The binder covers a largely helical surface of its target, a helix-turn-helix domain protein. This surface combines basic side chains, small polar groups and exposed hydrophobic spots, and the 87-residue minibinder meets it mainly with helices 1 and 3. All structures and binding effects described here are computed, not measured.

Target sequence: MEVGKRLRRLRQKKKETITRVSLAVKVAPSTLTAYELGDRTPRDDVKKRIAKYYGMTVEDIFFK

Starting binder: SETLEEIMAKFRNGVSDFLEAIQEGSEEEGAKERSLREAFQAFLRVNPELAIRQARDFIDAVAGSSRLSRRFAQFVEDVKREVGLEQ

Predicted complex (target, then binder):
Amino acid sequence: MEVGKRLRRLRQKKKETITRVSLAVKVAPSTLTAYELGDRTPRDDVKKRIAKYYGMTVEDIFFK
Amino acid sequence: SETLEEIMAKFRNGVSDFLEAIQEGSEEEGAKERSLREAFQAFLRVNPELAIRQARDFIDAVAGSSRLSRRFAQFVEDVKREVGLEQ
């Protein structure tokens, strides 16, 4: 599964909005949207915050 | 009445939902567009400069997809016209 689509599915599974998740992982809402649509790739520090937020490893989300 | 924070949140969530619907070819695209239109109209009426800036942030964020960025940019211009910000 494409990484952006995986991020979107994780957020949807938790029933969370773009606004809430972007605040939690410290990126702009537009930036998180771009990550989920596959238009941008997060930097390593952002990858770690996303993984921590979802209770997963960076490898599980971004490398399979 | 809604606060600016509530209006902004509805806009941001609406843009994300609309762009996803376009990308996936969802049957819900029309409904997402209508919902976003209402949210953006409200935002433009309360704080037009901030609304336009946040809309442009999303356009720039998805510039890697010409289809998504152009479709959303056209939507933004259409709604600005509807509320009297252009012409």

Swaps always refer to the binder, and each trial builds on the best design so far, initially this starting sequence.

## Trial 1

Problem: If F58V were the only change, would binding remain the same?

Solution: No, it is predicted to fall sharply. F58, in helix 3, lies against target P29, S30 and T33. Valine is probably too short to cover this patch, and the variant has no reliable placement.

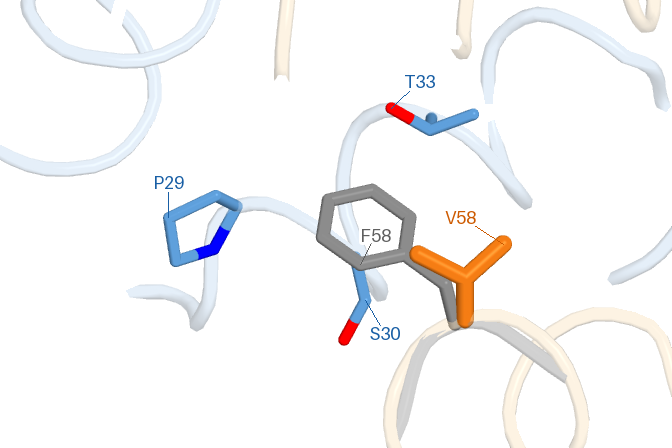
F58V beside target P29, S30 and T33, with the old side chain gray, the new one orange and target residues blue. Each close-up shows one of several predicted models, with close polar atoms joined by dashes; the description keeps to bonds found in a majority of the models.

## Trial 2

Problem: Do L19F, E20K and Q23Y together reduce affinity?

Solution: Yes, predicted affinity drops steeply. In helix 1, L19 and Q23 touch target L37, while E20 and Q23 engage target R8. The variant docks unconvincingly, and this trial cannot separate added bulk from reversed charge.

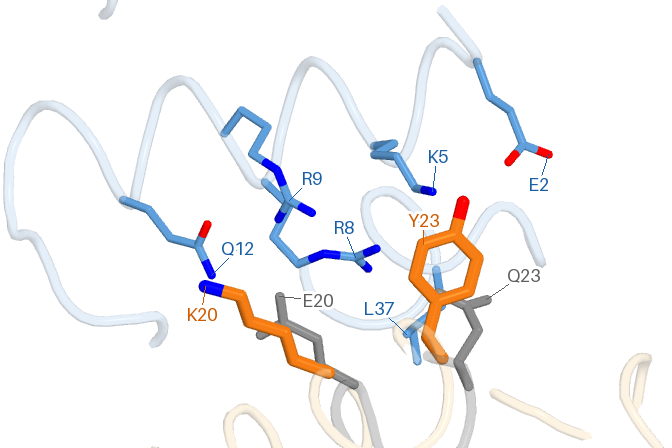
E20K and Q23Y overlaid on the earlier pose, near target R8, Q12 and L37.

## Trial 3

Problem: How do N13L, Q23W and D57L affect the favourability of binding?

Solution: It is predicted to go far down. N13 hydrogen-bonds to target T19, Q23 to target R8 and L37, and D57 grazes target S30. Losing polar bonds may matter, but no dependable complex emerges to show how.

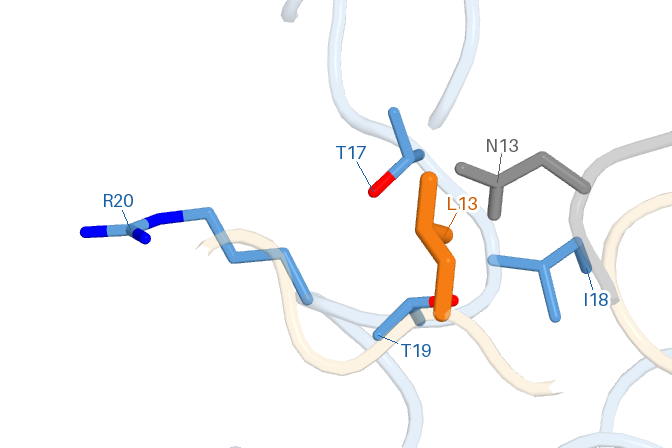
N13L overlaid on the earlier pose, near target T17, I18 and T19.

## Trial 4

Problem: With F58L alone, would binding stay the same?

Solution: No, modelled binding weakens greatly, leaving the binder's placement uncertain. Leucine is hydrophobic too, so target P29, S30 and T33 may prefer a flat ring to a branched chain.

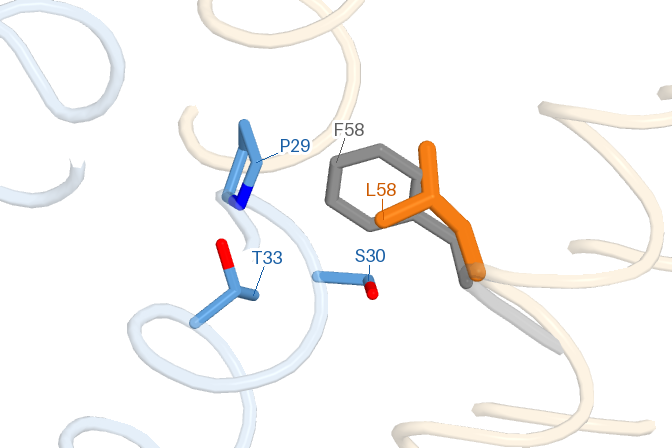
F58L overlaid on the earlier pose, near target P29, S30 and T33.

## Trial 5

Problem: Does A61K reduce affinity?

Solution: Yes, computed affinity falls sharply. A61, in helix 3, nestles against target S30. A long lysine may crowd that spot or repel target R40, although no trustworthy bound structure confirms either.

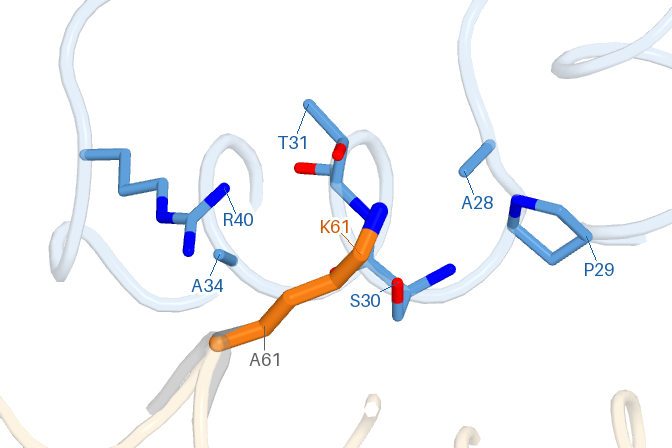
A61K overlaid on the earlier pose, near target S30, T31 and R40.

## Trial 6

Problem: How does L19E affect the favourability of binding?

Solution: It goes far down in the prediction. L19 makes a hydrophobic contact with target L37, whereas the variant finds no convincing fit. Burying a charge against leucine is probably costly.

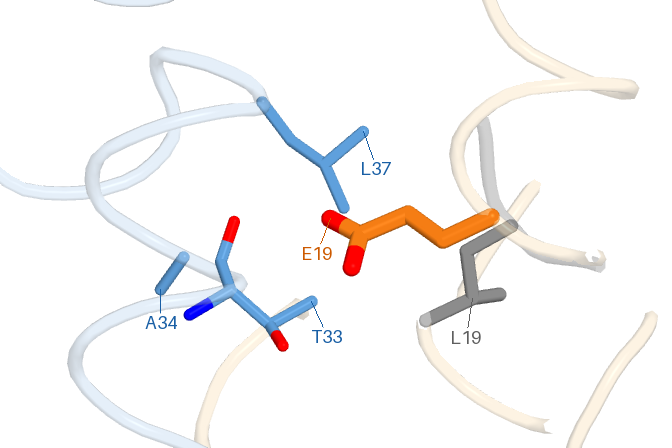
L19E overlaid on the earlier pose, near target T33, A34 and L37.

## Trial 7

Problem: Would binding remain the same with E24R, F58P and G64N?

Solution: No, a large decrease is predicted. E24 pairs with target R8, F58 covers the target's P29 patch, and loop residue G64 skims target D39. The variant cannot be placed reliably. Proline may disrupt helix 3, but no swap is isolated.

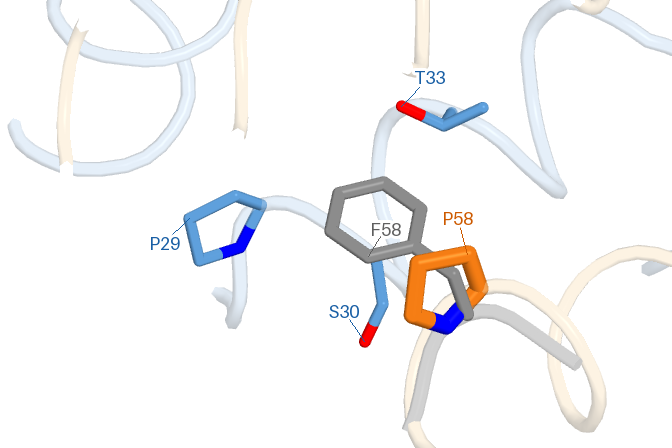
F58P overlaid on the earlier pose, near target P29, S30 and T33.

## Trial 8

Problem: Does L68D reduce affinity?

Solution: No, predicted affinity seems steady, and the swap is not kept. L68, in helix 4, only brushes target L37, and aspartate makes no lasting contact. Binder V62 gains contact with target A34, perhaps offsetting binder S65's lost hydrogen bond to target D39.

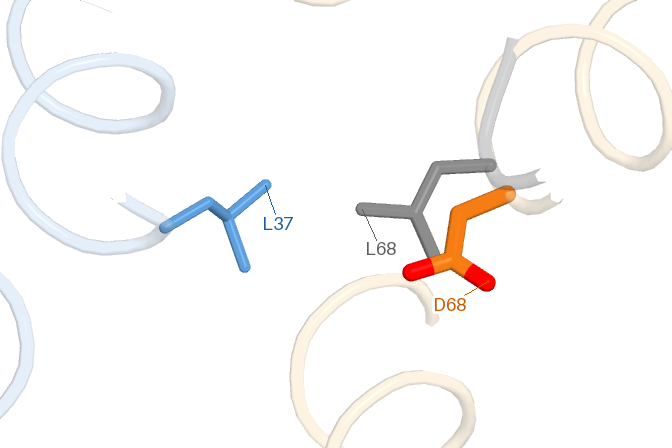
L68D beside target L37.

## Trial 9

Problem: How does V62H affect the favourability of binding?

Solution: It is predicted to go down. V62, in helix 3, lightly touches target L37 and D39. Histidine presses against target T33, A34 and D39, but binder S65 loses its bond to D39, suggesting that the ring displaces the neighbouring loop.

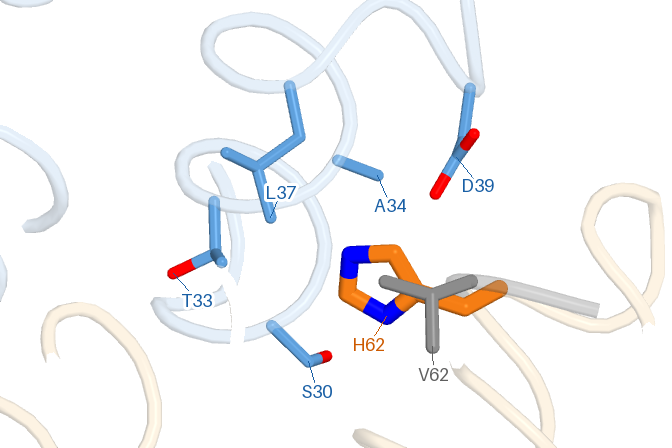
V62H among target T33, A34, L37 and D39.

## Trial 10

Problem: If V62Y were the only change, would binding hold?

Solution: No, it is expected to decrease greatly. Valine fits beside target L37 and D39, while tyrosine yields no credible complex. As with histidine, the space seems too tight for a ring.

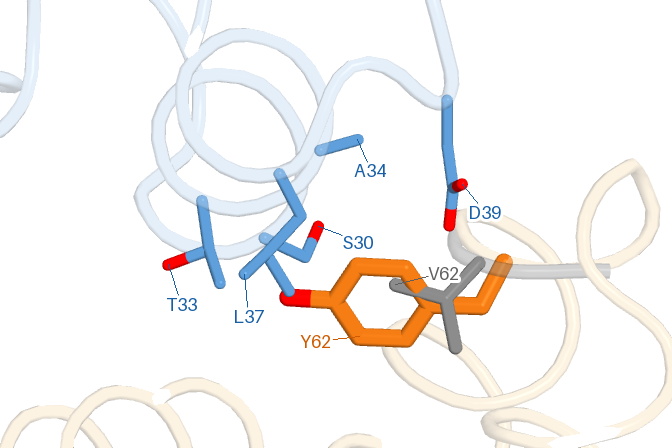
V62Y among target T33, A34, L37 and D39.

## Trial 11

Problem: Does E24Q reduce affinity?

Solution: No, computed affinity is about level, and E24 stays. Its salt bridge from helix 1 to target R8 gives way to a glancing contact. The bridge seems dispensable, perhaps because binder E20 also pairs with R8.

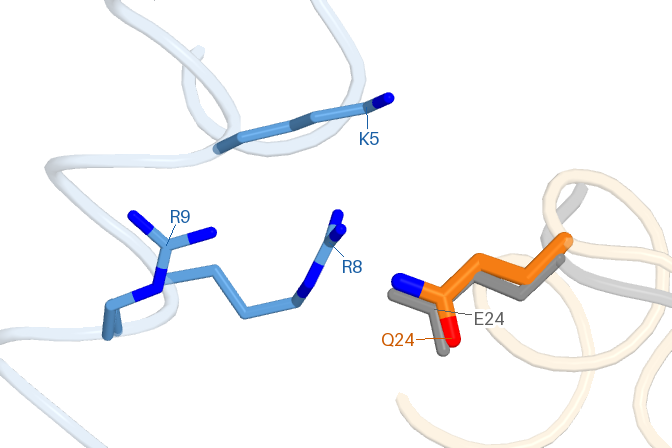
E24Q near target K5, R8 and R9.

## Trial 12

Problem: How does E20K alone affect the favourability of binding?

Solution: It drops steeply in the model. E20 forms a salt bridge with target R8 and a hydrogen bond with target Q12. The variant has no dependable placement, probably because lysine brings positive charge to an already basic patch.

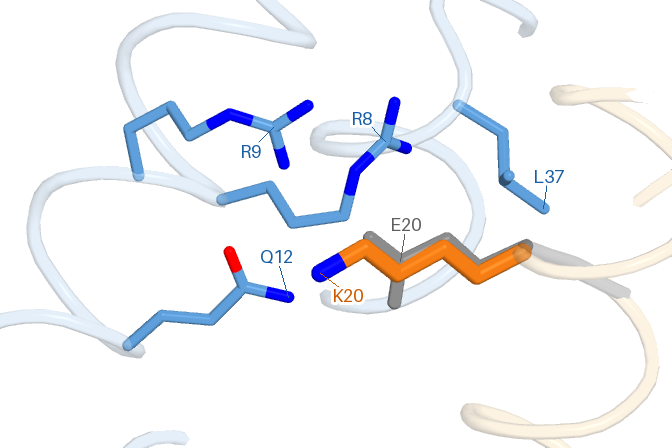
E20K overlaid on the earlier pose, near target R8, R9 and Q12.

## Trial 13

Problem: With N13D alone, would binding stay the same?

Solution: No, it is predicted to increase, and the swap is kept. This helix 1 position still rests on target T17, but trades hydrogen bonds with target T19 for bonding to the target's I18 backbone. Aspartate plausibly makes a well-placed acceptor for that backbone NH.

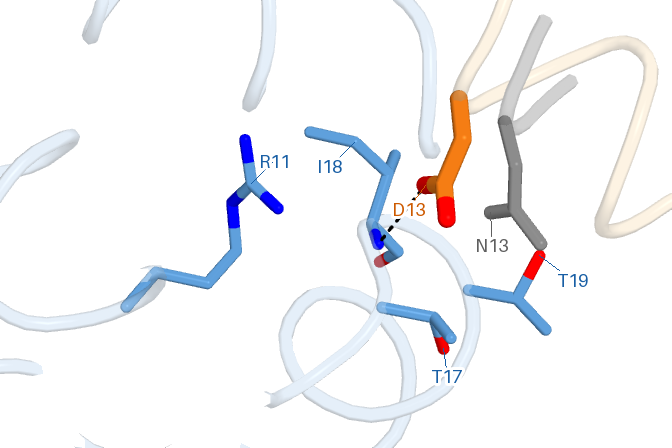
N13D near target R11, T17, I18 and T19.

## Trial 14

Problem: Does adding A9S reduce affinity?

Solution: No, predicted affinity rises, and A9S joins N13D in the best design so far. Alanine, in helix 1, scarcely reaches target T19. Serine hydrogen-bonds to it with little added bulk, which likely explains the gain.

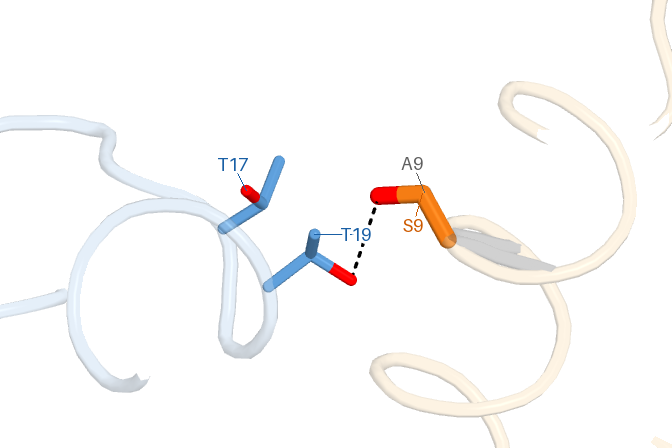
A9S beside target T17 and T19.

## Trial 15

Problem: How does V62I affect the favourability of binding?

Solution: It is essentially unaffected in the prediction, so valine stays. V62 now sits against target D39, whereas isoleucine leans on target A34. A slightly larger aliphatic group seems tolerable where rings are not.

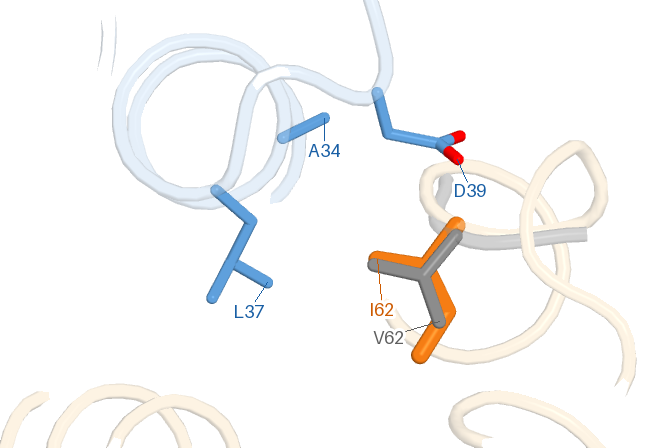
V62I near target A34, L37 and D39.

## Trial 16

Problem: If S65K were the only difference from the best design so far, would binding remain the same?

Solution: No, computed binding weakens greatly. Lysine touches target D39, but the loop's backbone hydrogen bond to it disappears. Trial 8 tolerates that loss, so a wider shift may be responsible: binder R12 also lets go of target I18 and T19.

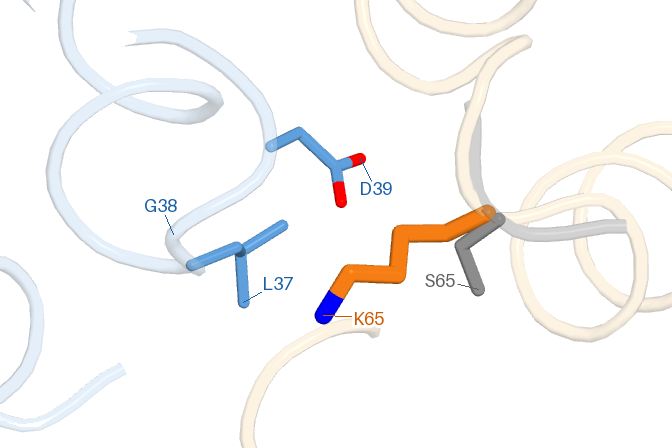
S65K beside target L37, G38 and D39.

## Trial 17

Problem: Do R12H, A51G and F58H together reduce affinity?

Solution: No, predicted affinity increases, and all three are kept. In helix 1, H12 retains arginine's contacts with target I18 and P29 but loses its hydrogen bond to target T19. H58, still a flat ring, keeps only target S30, and position 51 in helix 3 has no stable contact before or after. These contacts do not explain the gain, and no single swap can be credited.

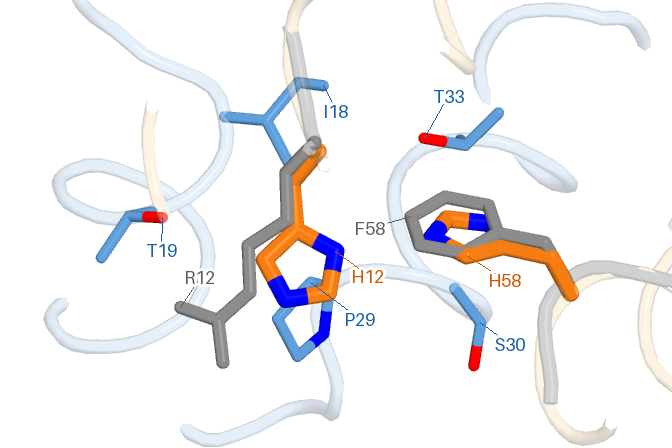
R12H and F58H with target I18, T19, P29, S30 and T33.

## Trial 18

Problem: How does D13Q affect the favourability of binding?

Solution: It is predicted to stay about the same, so D13 remains. Glutamine loses contact with target T17 but keeps the bond to the target's I18 backbone, which may therefore matter more than charge. Elsewhere, binder S9 gains packing against target T19, while binder H12 and S16 release target I18 and R11, respectively.

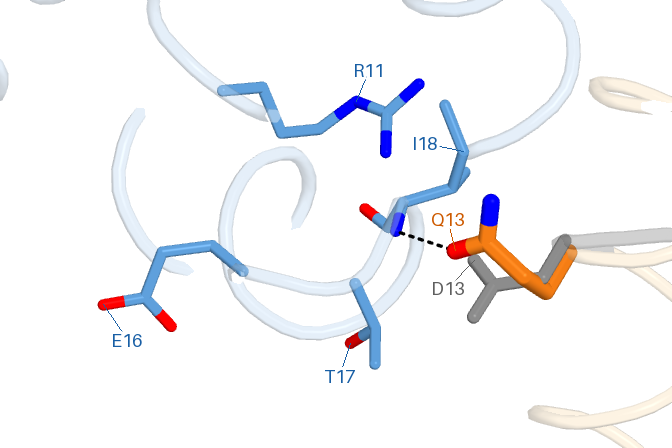
D13Q near target R11, T17 and I18.

## The resulting design

The best design overall carries A9S, R12H, N13D, A51G and F58H. It is predicted to bind far better than the start, with a confidently modelled interface.

Final binder: SETLEEIMSKFHDGVSDFLEAIQEGSEEEGAKERSLREAFQAFLRVNPELGIRQARDHIDAVAGSSRLSRRFAQFVEDVKREVGLEQ

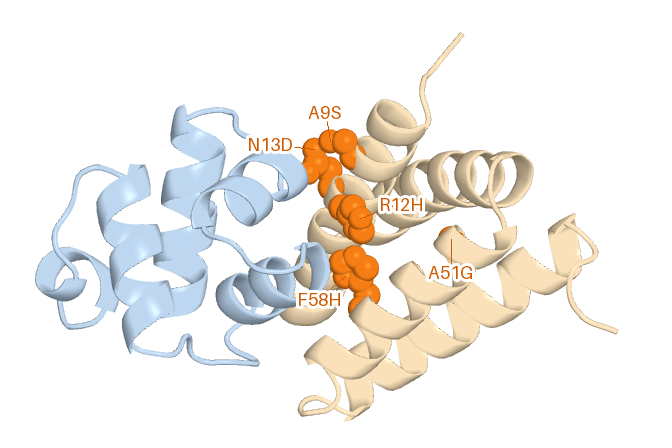
The final complex, with the target pale blue, the binder pale orange and side chains that differ from the start as orange spheres.

## What this target wants

Along binder helix 1, the predictions favour a small hydroxyl at position 9 for target T19, an acceptor at 13 that reaches the target's I18 backbone, a hydrophobic residue at 19 for target L37, and an acid at 20 for target R8. Binder H12, S16 and Q23 also line the interface, though none is tested alone, and position 24 tolerates a neutral amide.

Along helix 3, they favour a flat ring at 58 and a small residue at 61, both against target S30, with valine or isoleucine at 62. In the following loop, serine suits position 65, whose backbone meets target D39.

They disfavour lysine at binder positions 20, 61 and 65, glutamate at 19, branched aliphatic side chains at 58, and rings at 62.